Redesigning a minibinder for a P-II nitrogen regulatory protein

The target is a P-II family nitrogen regulatory protein from Oscillospiraceae.

Target sequence: MNLNELTVNDSYKLIITIVKKGTASKVVGATKKAGAKGGTILLGRGTAAKNVYLEILGINYDVEKEVILTFVKHEMAEEILQVIVAEAQLNKPGKGISFIVNISKLAGIFHLLKTH

Starting binder sequence: SNEWIIDELRMQLKVLLILIAPVPGLSKKEIKRRRKEIMETDDVKELKAMIARYKQELKNNGQEVTIYSPALQ

In silico complex, binder last:
Amino acid sequence: MNLNELTVNDSYKLIITIVKKGTASKVVGATKKAGAKGGTILLGRGTAAKNVYLEILGINYDVEKEVILTFVKHEMAEEILQVIVAEAQLNKPGKGISFIVNISKLAGIFHLLKTH
Amino acid sequence: SNEWIIDELRMQLKVLLILIAPVPGLSKKEIKRRRKEIMETDDVKELKAMIARYKQELKNNGQEVTIYSPALQ
């Protein structure tokens, strides 16, 4: 077993955040201020790419949603999630959702980023 | 009303499907079939059961997902 590969895969998390249009820039700004390396907005910029993952989310036909990918070290993930929750008001119904996932299984998400 | 709950549960399923698709490597046809199933399911109980199955698929492939959502409270 390659311990370095396991350590790299376990060291990072991806936070996927889906919010209403107009919210993502503030959320990205807040996460950067809190120490995240950055977030990527996948919608709201006319990205109508013909990608099956964008079709799953309905992005090609739903201009009222923005998706943020926030890449963070494992130890920062909970703190950054709480920043996102506060800034996007995710404790309120209908404001959006957020997911923390292990980075080792992100090939599909990286395909979304690379097809633009 | 239940519409925002259903919309949120479907969004959770769509995100989980994006995570499943590269592992085990679903075809585009299978991905579209699953998306259609998600969008045609209007029952909260069934949508939650689908979420549990999708999370188990991810776990079987070495990935656990933490979801923060008021629809699951």

Every structure here is predicted, and every verdict on binding is computed from those structures rather than measured.

With the starting binder as the template, would you expect aspartate 7 to asparagine plus lysine 14 to arginine to strengthen, weaken or preserve binding? They preserve it, by this estimate, and the template stays. Binder position 7 has no steady target contact either way, while Arg14, long and positive like lysine, still lies against target Ile56 and Leu57.

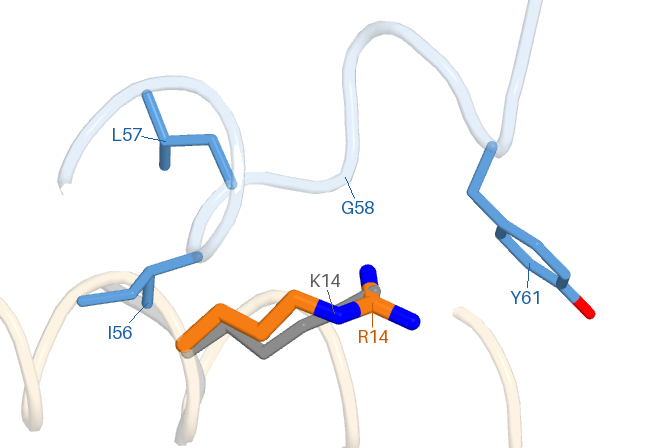
Lysine 14 to arginine near target Ile56 and Leu57, with the old side chain gray, the new one orange and target residues blue. The close-ups each come from a single predicted structure, whose polar contacts are dashed; only those that persist from model to model count as bonds in the text.

What happens with tryptophan 4 to tyrosine and glutamate 8 to isoleucine? Predicted binding decreases. In the template's first helix, Trp4 rests on target Pro93 and Glu8 on target Ile97. The variant cannot be placed reliably on the target, and neither replacement can be blamed alone.

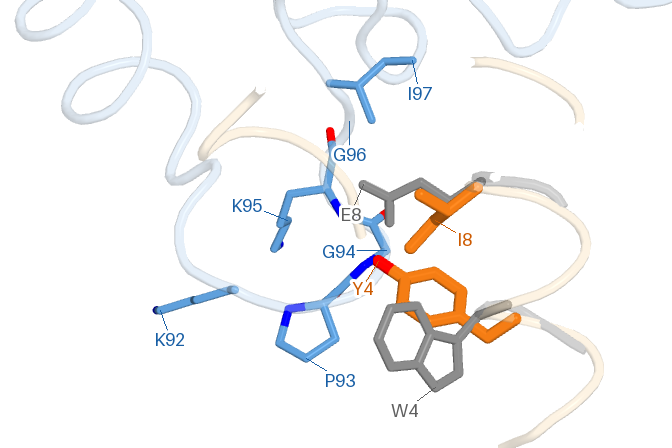
Tryptophan 4 to tyrosine and glutamate 8 to isoleucine, overlaid on the template's pose near target Pro93 and Ile97.

Should glutamine 12 to isoleucine be avoided in this template? Yes, predicted binding drops sharply. Binder Gln12 touches target Ile97 from the first helix. A nonpolar side chain might seem to suit that neighbor, yet the variant finds no convincing binding position, and the contacts do not say why.

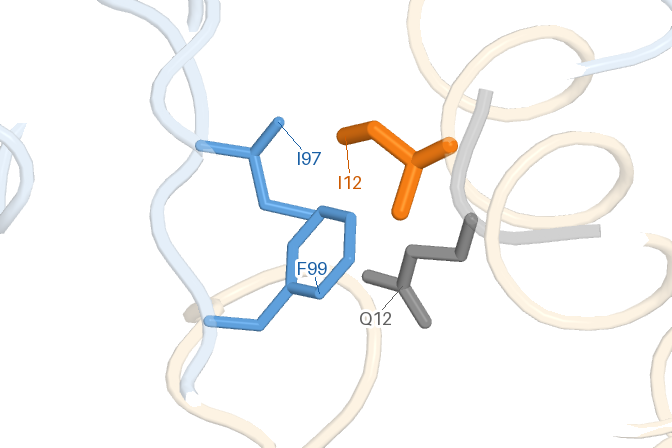
Glutamine 12 to isoleucine beside target Ile97 and Phe99.

Does leucine 16 to asparagine hurt or help? It hurts predicted binding badly, leaving the binder's placement uncertain. Binder Leu16 has no steady target contact, so the effect may be indirect: polar asparagine is a poor helix former and could unsettle the first helix.

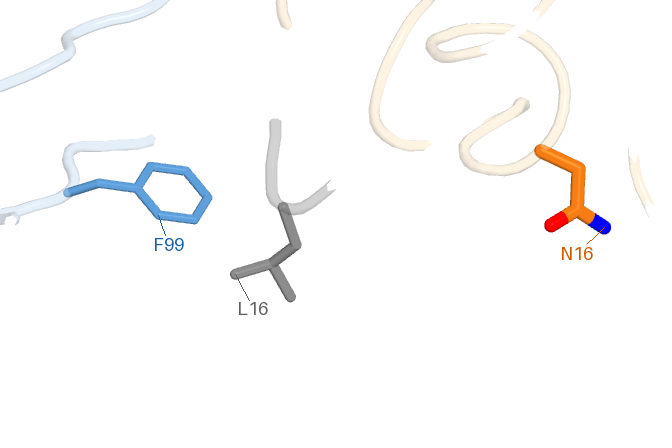
Leucine 16 to asparagine, overlaid on the template's pose near target Phe99.

What is your best estimate for isoleucine 18 to tyrosine with threonine 66 to isoleucine? Modelled binding strengthens, and this becomes the template. Binder Ile18 touched target Tyr53, Ile56, Leu57 and Ile109. The larger Tyr18 hydrogen-bonds to target Asn51 and meets Tyr53, Leu54, Leu57, Ile59, His111 and Leu112, largely nonpolar company that suits a ring. In the binder's strand, position 66 keeps its backbone hydrogen bond to target Ile100. Tyrosine seems the likelier contributor, though this step does not separate the two.

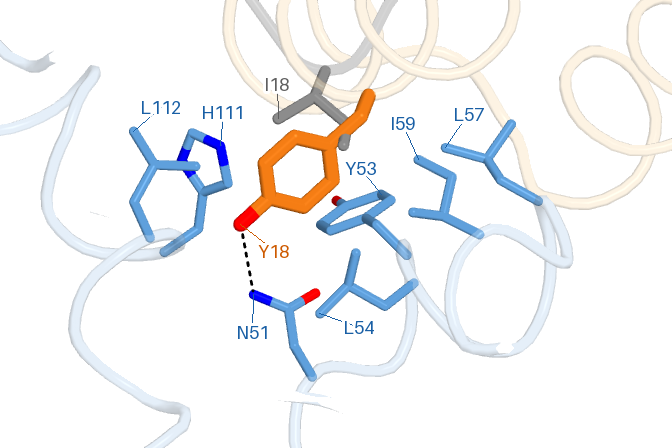
Isoleucine 18 to tyrosine among target Asn51, Tyr53, Leu57 and His111.

Suppose we introduce tryptophan 4 to glutamine and arginine 35 to phenylalanine: what happens? Predicted binding decreases greatly. In the template, Trp4 covers target Pro93, and Arg35 reaches from the second helix to target Leu57. Losing the ring against proline may matter, but this paired change yields no dependable structure to check.

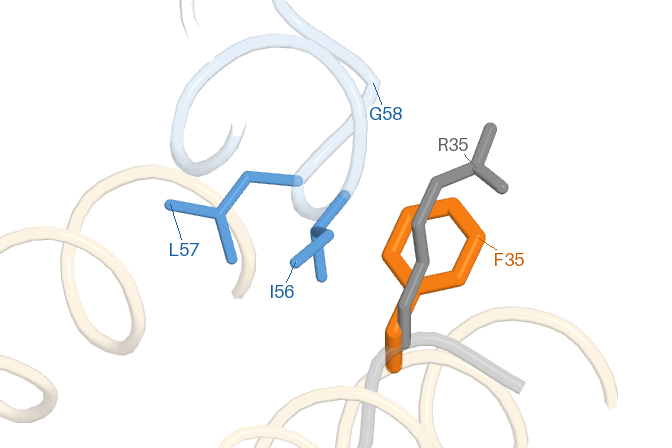
Arginine 35 to phenylalanine near target Ile56, Leu57 and Gly58.

Should leucine 17 to alanine with tyrosine 18 to proline be avoided? Yes, computed binding drops. Binder Ala17 loses leucine's contact with target Leu57, while Pro18 reaches only target Ile56 and Leu57 and gives up the hydrogen bond to Asn51. Both side chains are smaller, and proline may also distort the helix.

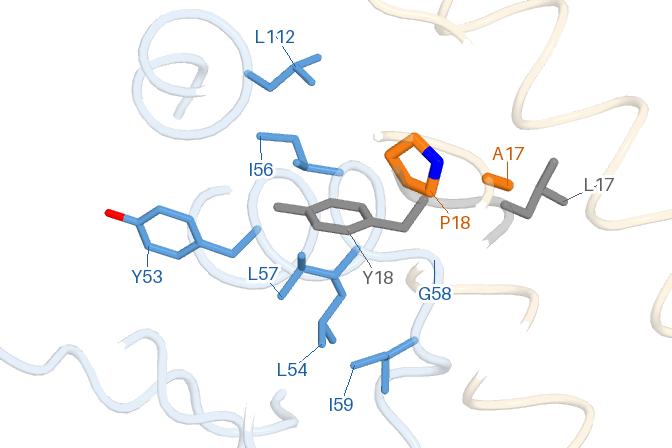
Leucine 17 to alanine and tyrosine 18 to proline near target Tyr53, Ile56 and Leu57.

Would you say valine 15 to isoleucine helps or hurts? It hurts predicted binding severely. This first-helix position keeps target Phe99 but trades target Ile16 for Ile18, and binder Pro70 loses target Leu90. Perhaps the site has little room for an extra carbon.

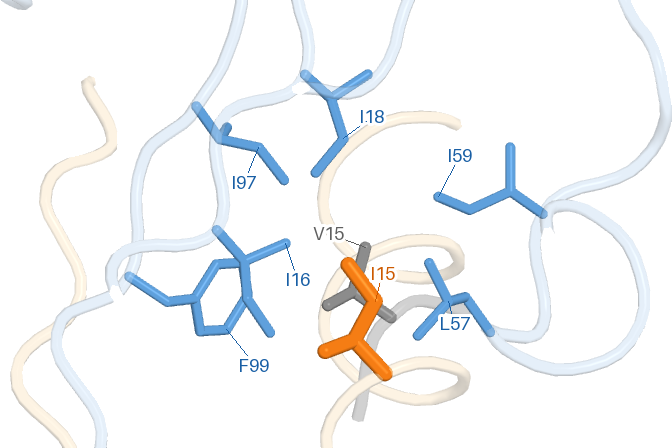
Valine 15 to isoleucine beside target Ile16, Ile18 and Phe99.

Does valine 15 to isoleucine together with isoleucine 31 to methionine strengthen, weaken or preserve binding? The pair weakens it, by this estimate. Binder Ile15 now meets target Ile59 and Phe99, while Met31 in the second helix loses isoleucine's faint contact with target Leu57. Both variants carrying Ile15 fall behind, suggesting that valine fits better.

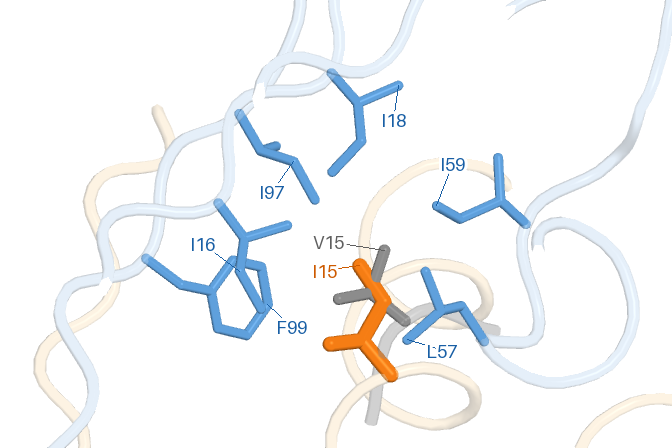
Valine 15 to isoleucine with target Ile16, Ile59 and Phe99.

What happens on changing glutamate 64 to aspartate? Predicted binding stays put, as does the template. This binder loop residue hydrogen-bonds to target Asn102 backbone to backbone, which the shorter acidic residue does too.

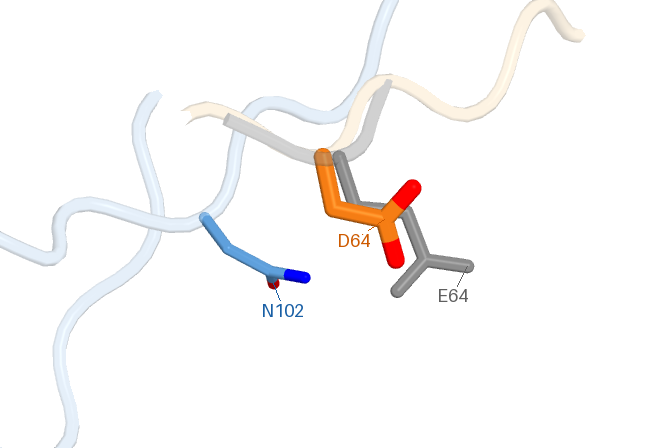
Glutamate 64 to aspartate beside target Asn102.

Is serine 69 to glycine a replacement to avoid? Not necessarily; it is predicted to be neutral, though it is not carried forward. Either residue in this binder loop only grazes target Ile97, so the side chain probably contributes little.

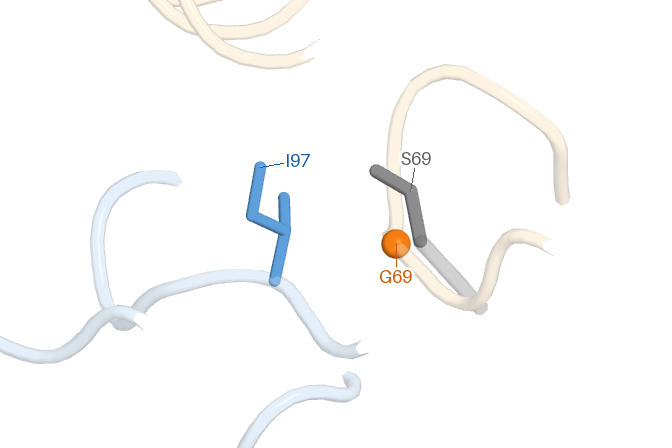
Serine 69 to glycine beside target Ile97.

Does glutamine 12 to isoleucine with isoleucine 66 to threonine hurt or help? It helps predicted binding, and both enter the template. Binder Gln12 touched target Phe99, whereas Ile12 lays its nonpolar side chain across both Ile97 and Phe99. The restored Thr66 keeps the backbone bond to target Ile100. This design differs from the earlier, poorly performing Ile12 variant only by binder Tyr18, so the value of Ile12 appears to depend on the rest of the helix.

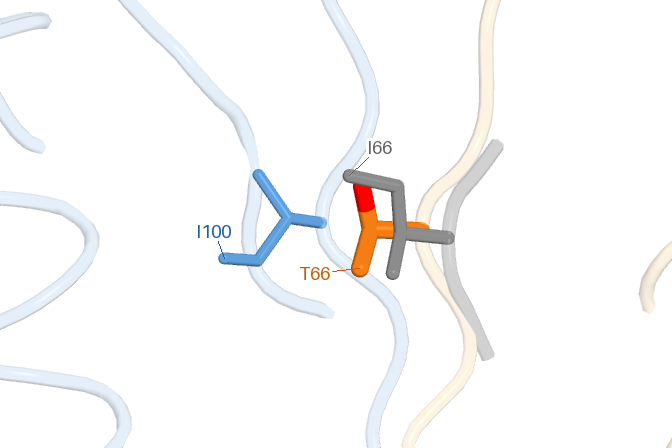
Isoleucine 66 to threonine beside target Ile100.

How would you estimate the effect of glutamate 8 to proline with isoleucine 67 to glutamine? Modelled binding weakens greatly, and no trustworthy complex emerges. Binder Glu8 lay against target Ile97, and binder Ile67 against target Phe99. Proline could disrupt the helix, and glutamine puts a polar group by an aromatic ring; either or both may be responsible.

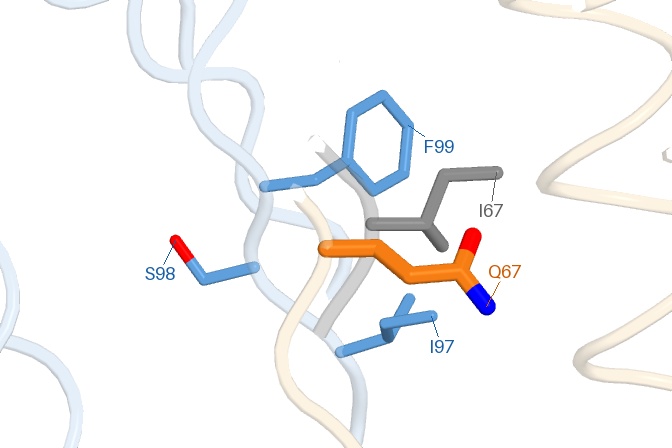
Isoleucine 67 to glutamine near target Ile97, Ser98 and Phe99.

If we introduce isoleucine 12 to methionine and serine 69 to proline, what happens? Predicted binding decreases. Binder Met12 still touches target Ile97 and Phe99, and binder Pro69 still touches Ile97. Contacts elsewhere are both gained and lost, so they offer no clear explanation.

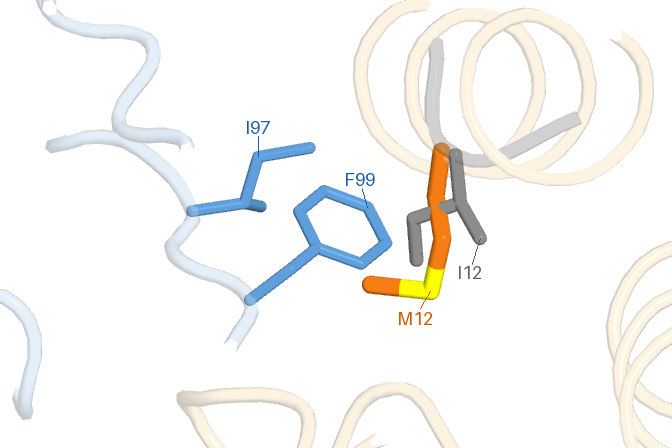
Isoleucine 12 to methionine beside target Ile97 and Phe99.

Should valine 65 to alanine be avoided? Not necessarily; computed binding is about the same, and the template stands. Binder Val65 sits against target Phe99 and Val101, while alanine only brushes these and Ile100. A new hydrogen bond from binder Glu8 to the backbone of target Gly94 may offset the looser fit.

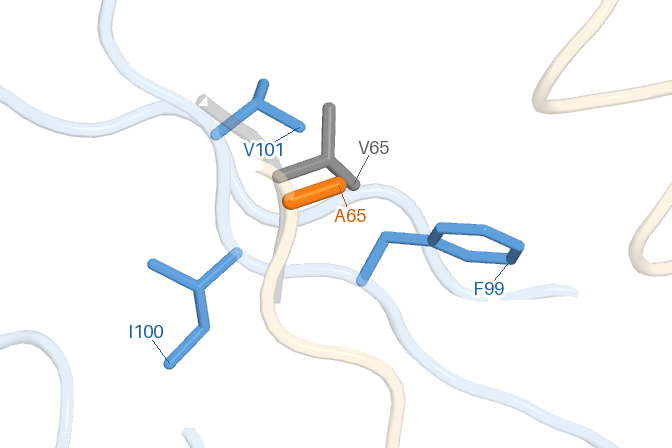
Valine 65 to alanine near target Phe99, Ile100 and Val101.

Do valine 65 to tyrosine and tyrosine 68 to glutamate help or hurt? They hurt predicted binding heavily. Binder Tyr65 keeps valine's partners. In the strand, Glu68 retains target Val85 and the backbone bond to Ser98 and gains Leu81, but loses tyrosine's contacts with Leu90 and Asn91. A charge on this mostly nonpolar patch may be costly, although the added bulk at 65 could also matter.

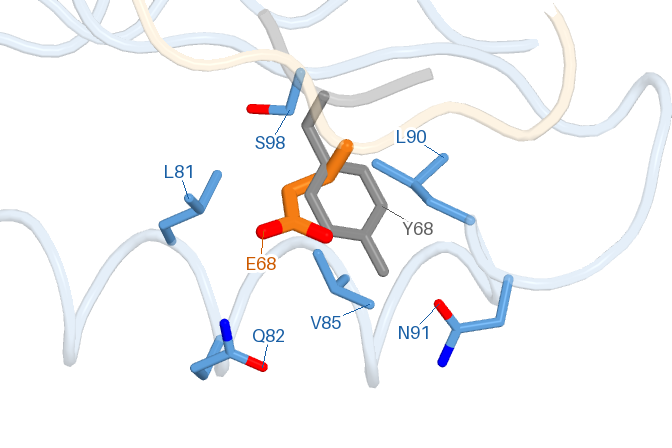
Tyrosine 68 to glutamate among target Leu81, Val85, Leu90 and Asn91.

Would you expect proline 22 to histidine to strengthen, weaken or preserve binding? It strengthens it, by this estimate, and joins the template. At the end of the binder's first helix, Pro22 touched target Gly108, whereas His22 rests on target Ile109. Binder Leu19 also gains target Leu106, binder Val23 gains target Lys105, and binder Gln63 hydrogen-bonds to the backbone of target Asn102, though binder Tyr68 loses its hydrogen bond to target Asn91. Removing the rigid proline may let this end of the helix settle closer.

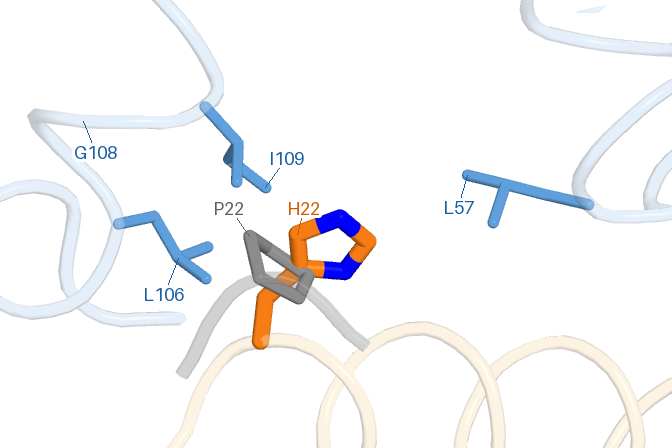
Proline 22 to histidine near target Leu106, Gly108 and Ile109.

The best design overall carries Ile12, Tyr18 and His22. Its interface is modelled with confidence, and it is predicted to bind far better than the starting binder.

Final sequence: SNEWIIDELRMILKVLLYLIAHVPGLSKKEIKRRRKEIMETDDVKELKAMIARYKQELKNNGQEVTIYSPALQ

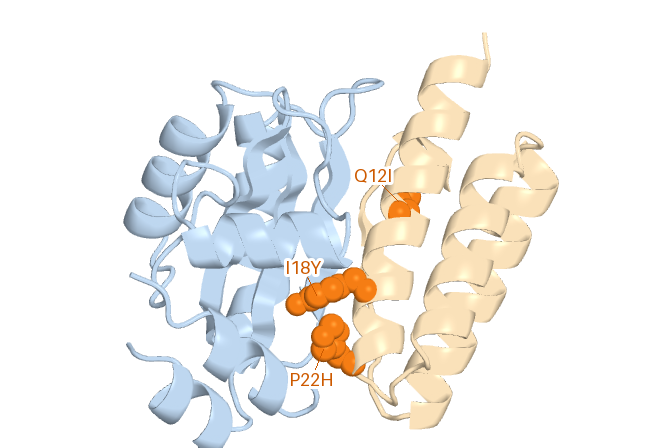
The whole final complex, with the target pale blue, the binder pale orange and side chains that differ from the start as orange spheres.

The predictions favor a binder that covers target Ile97 and Phe99 with nonpolar side chains, here Met11, Ile12, Val15 and Ile67. Size and context matter: valine does better than isoleucine at 15, and Ile12 succeeds only in designs that also have Tyr18. Farther along the helix, they favor rings at binder positions 18 and 22. Both end up against target Ile109, so tyrosine's earlier web of contacts should not be taken as fixed.

They also favor a binder strand whose Thr66 and Tyr68 pair through the backbone with target Ile100 and Ser98, with the tyrosine ring on target Val85 and Leu90. Binder loop positions 64, 65 and 69 tolerate the smaller residues tried. The predictions argue against asparagine at binder position 16 and, less firmly because these replacements came in pairs, against losing Trp4, putting proline at 8 or 18, or placing glutamine at 67 or glutamate at 68.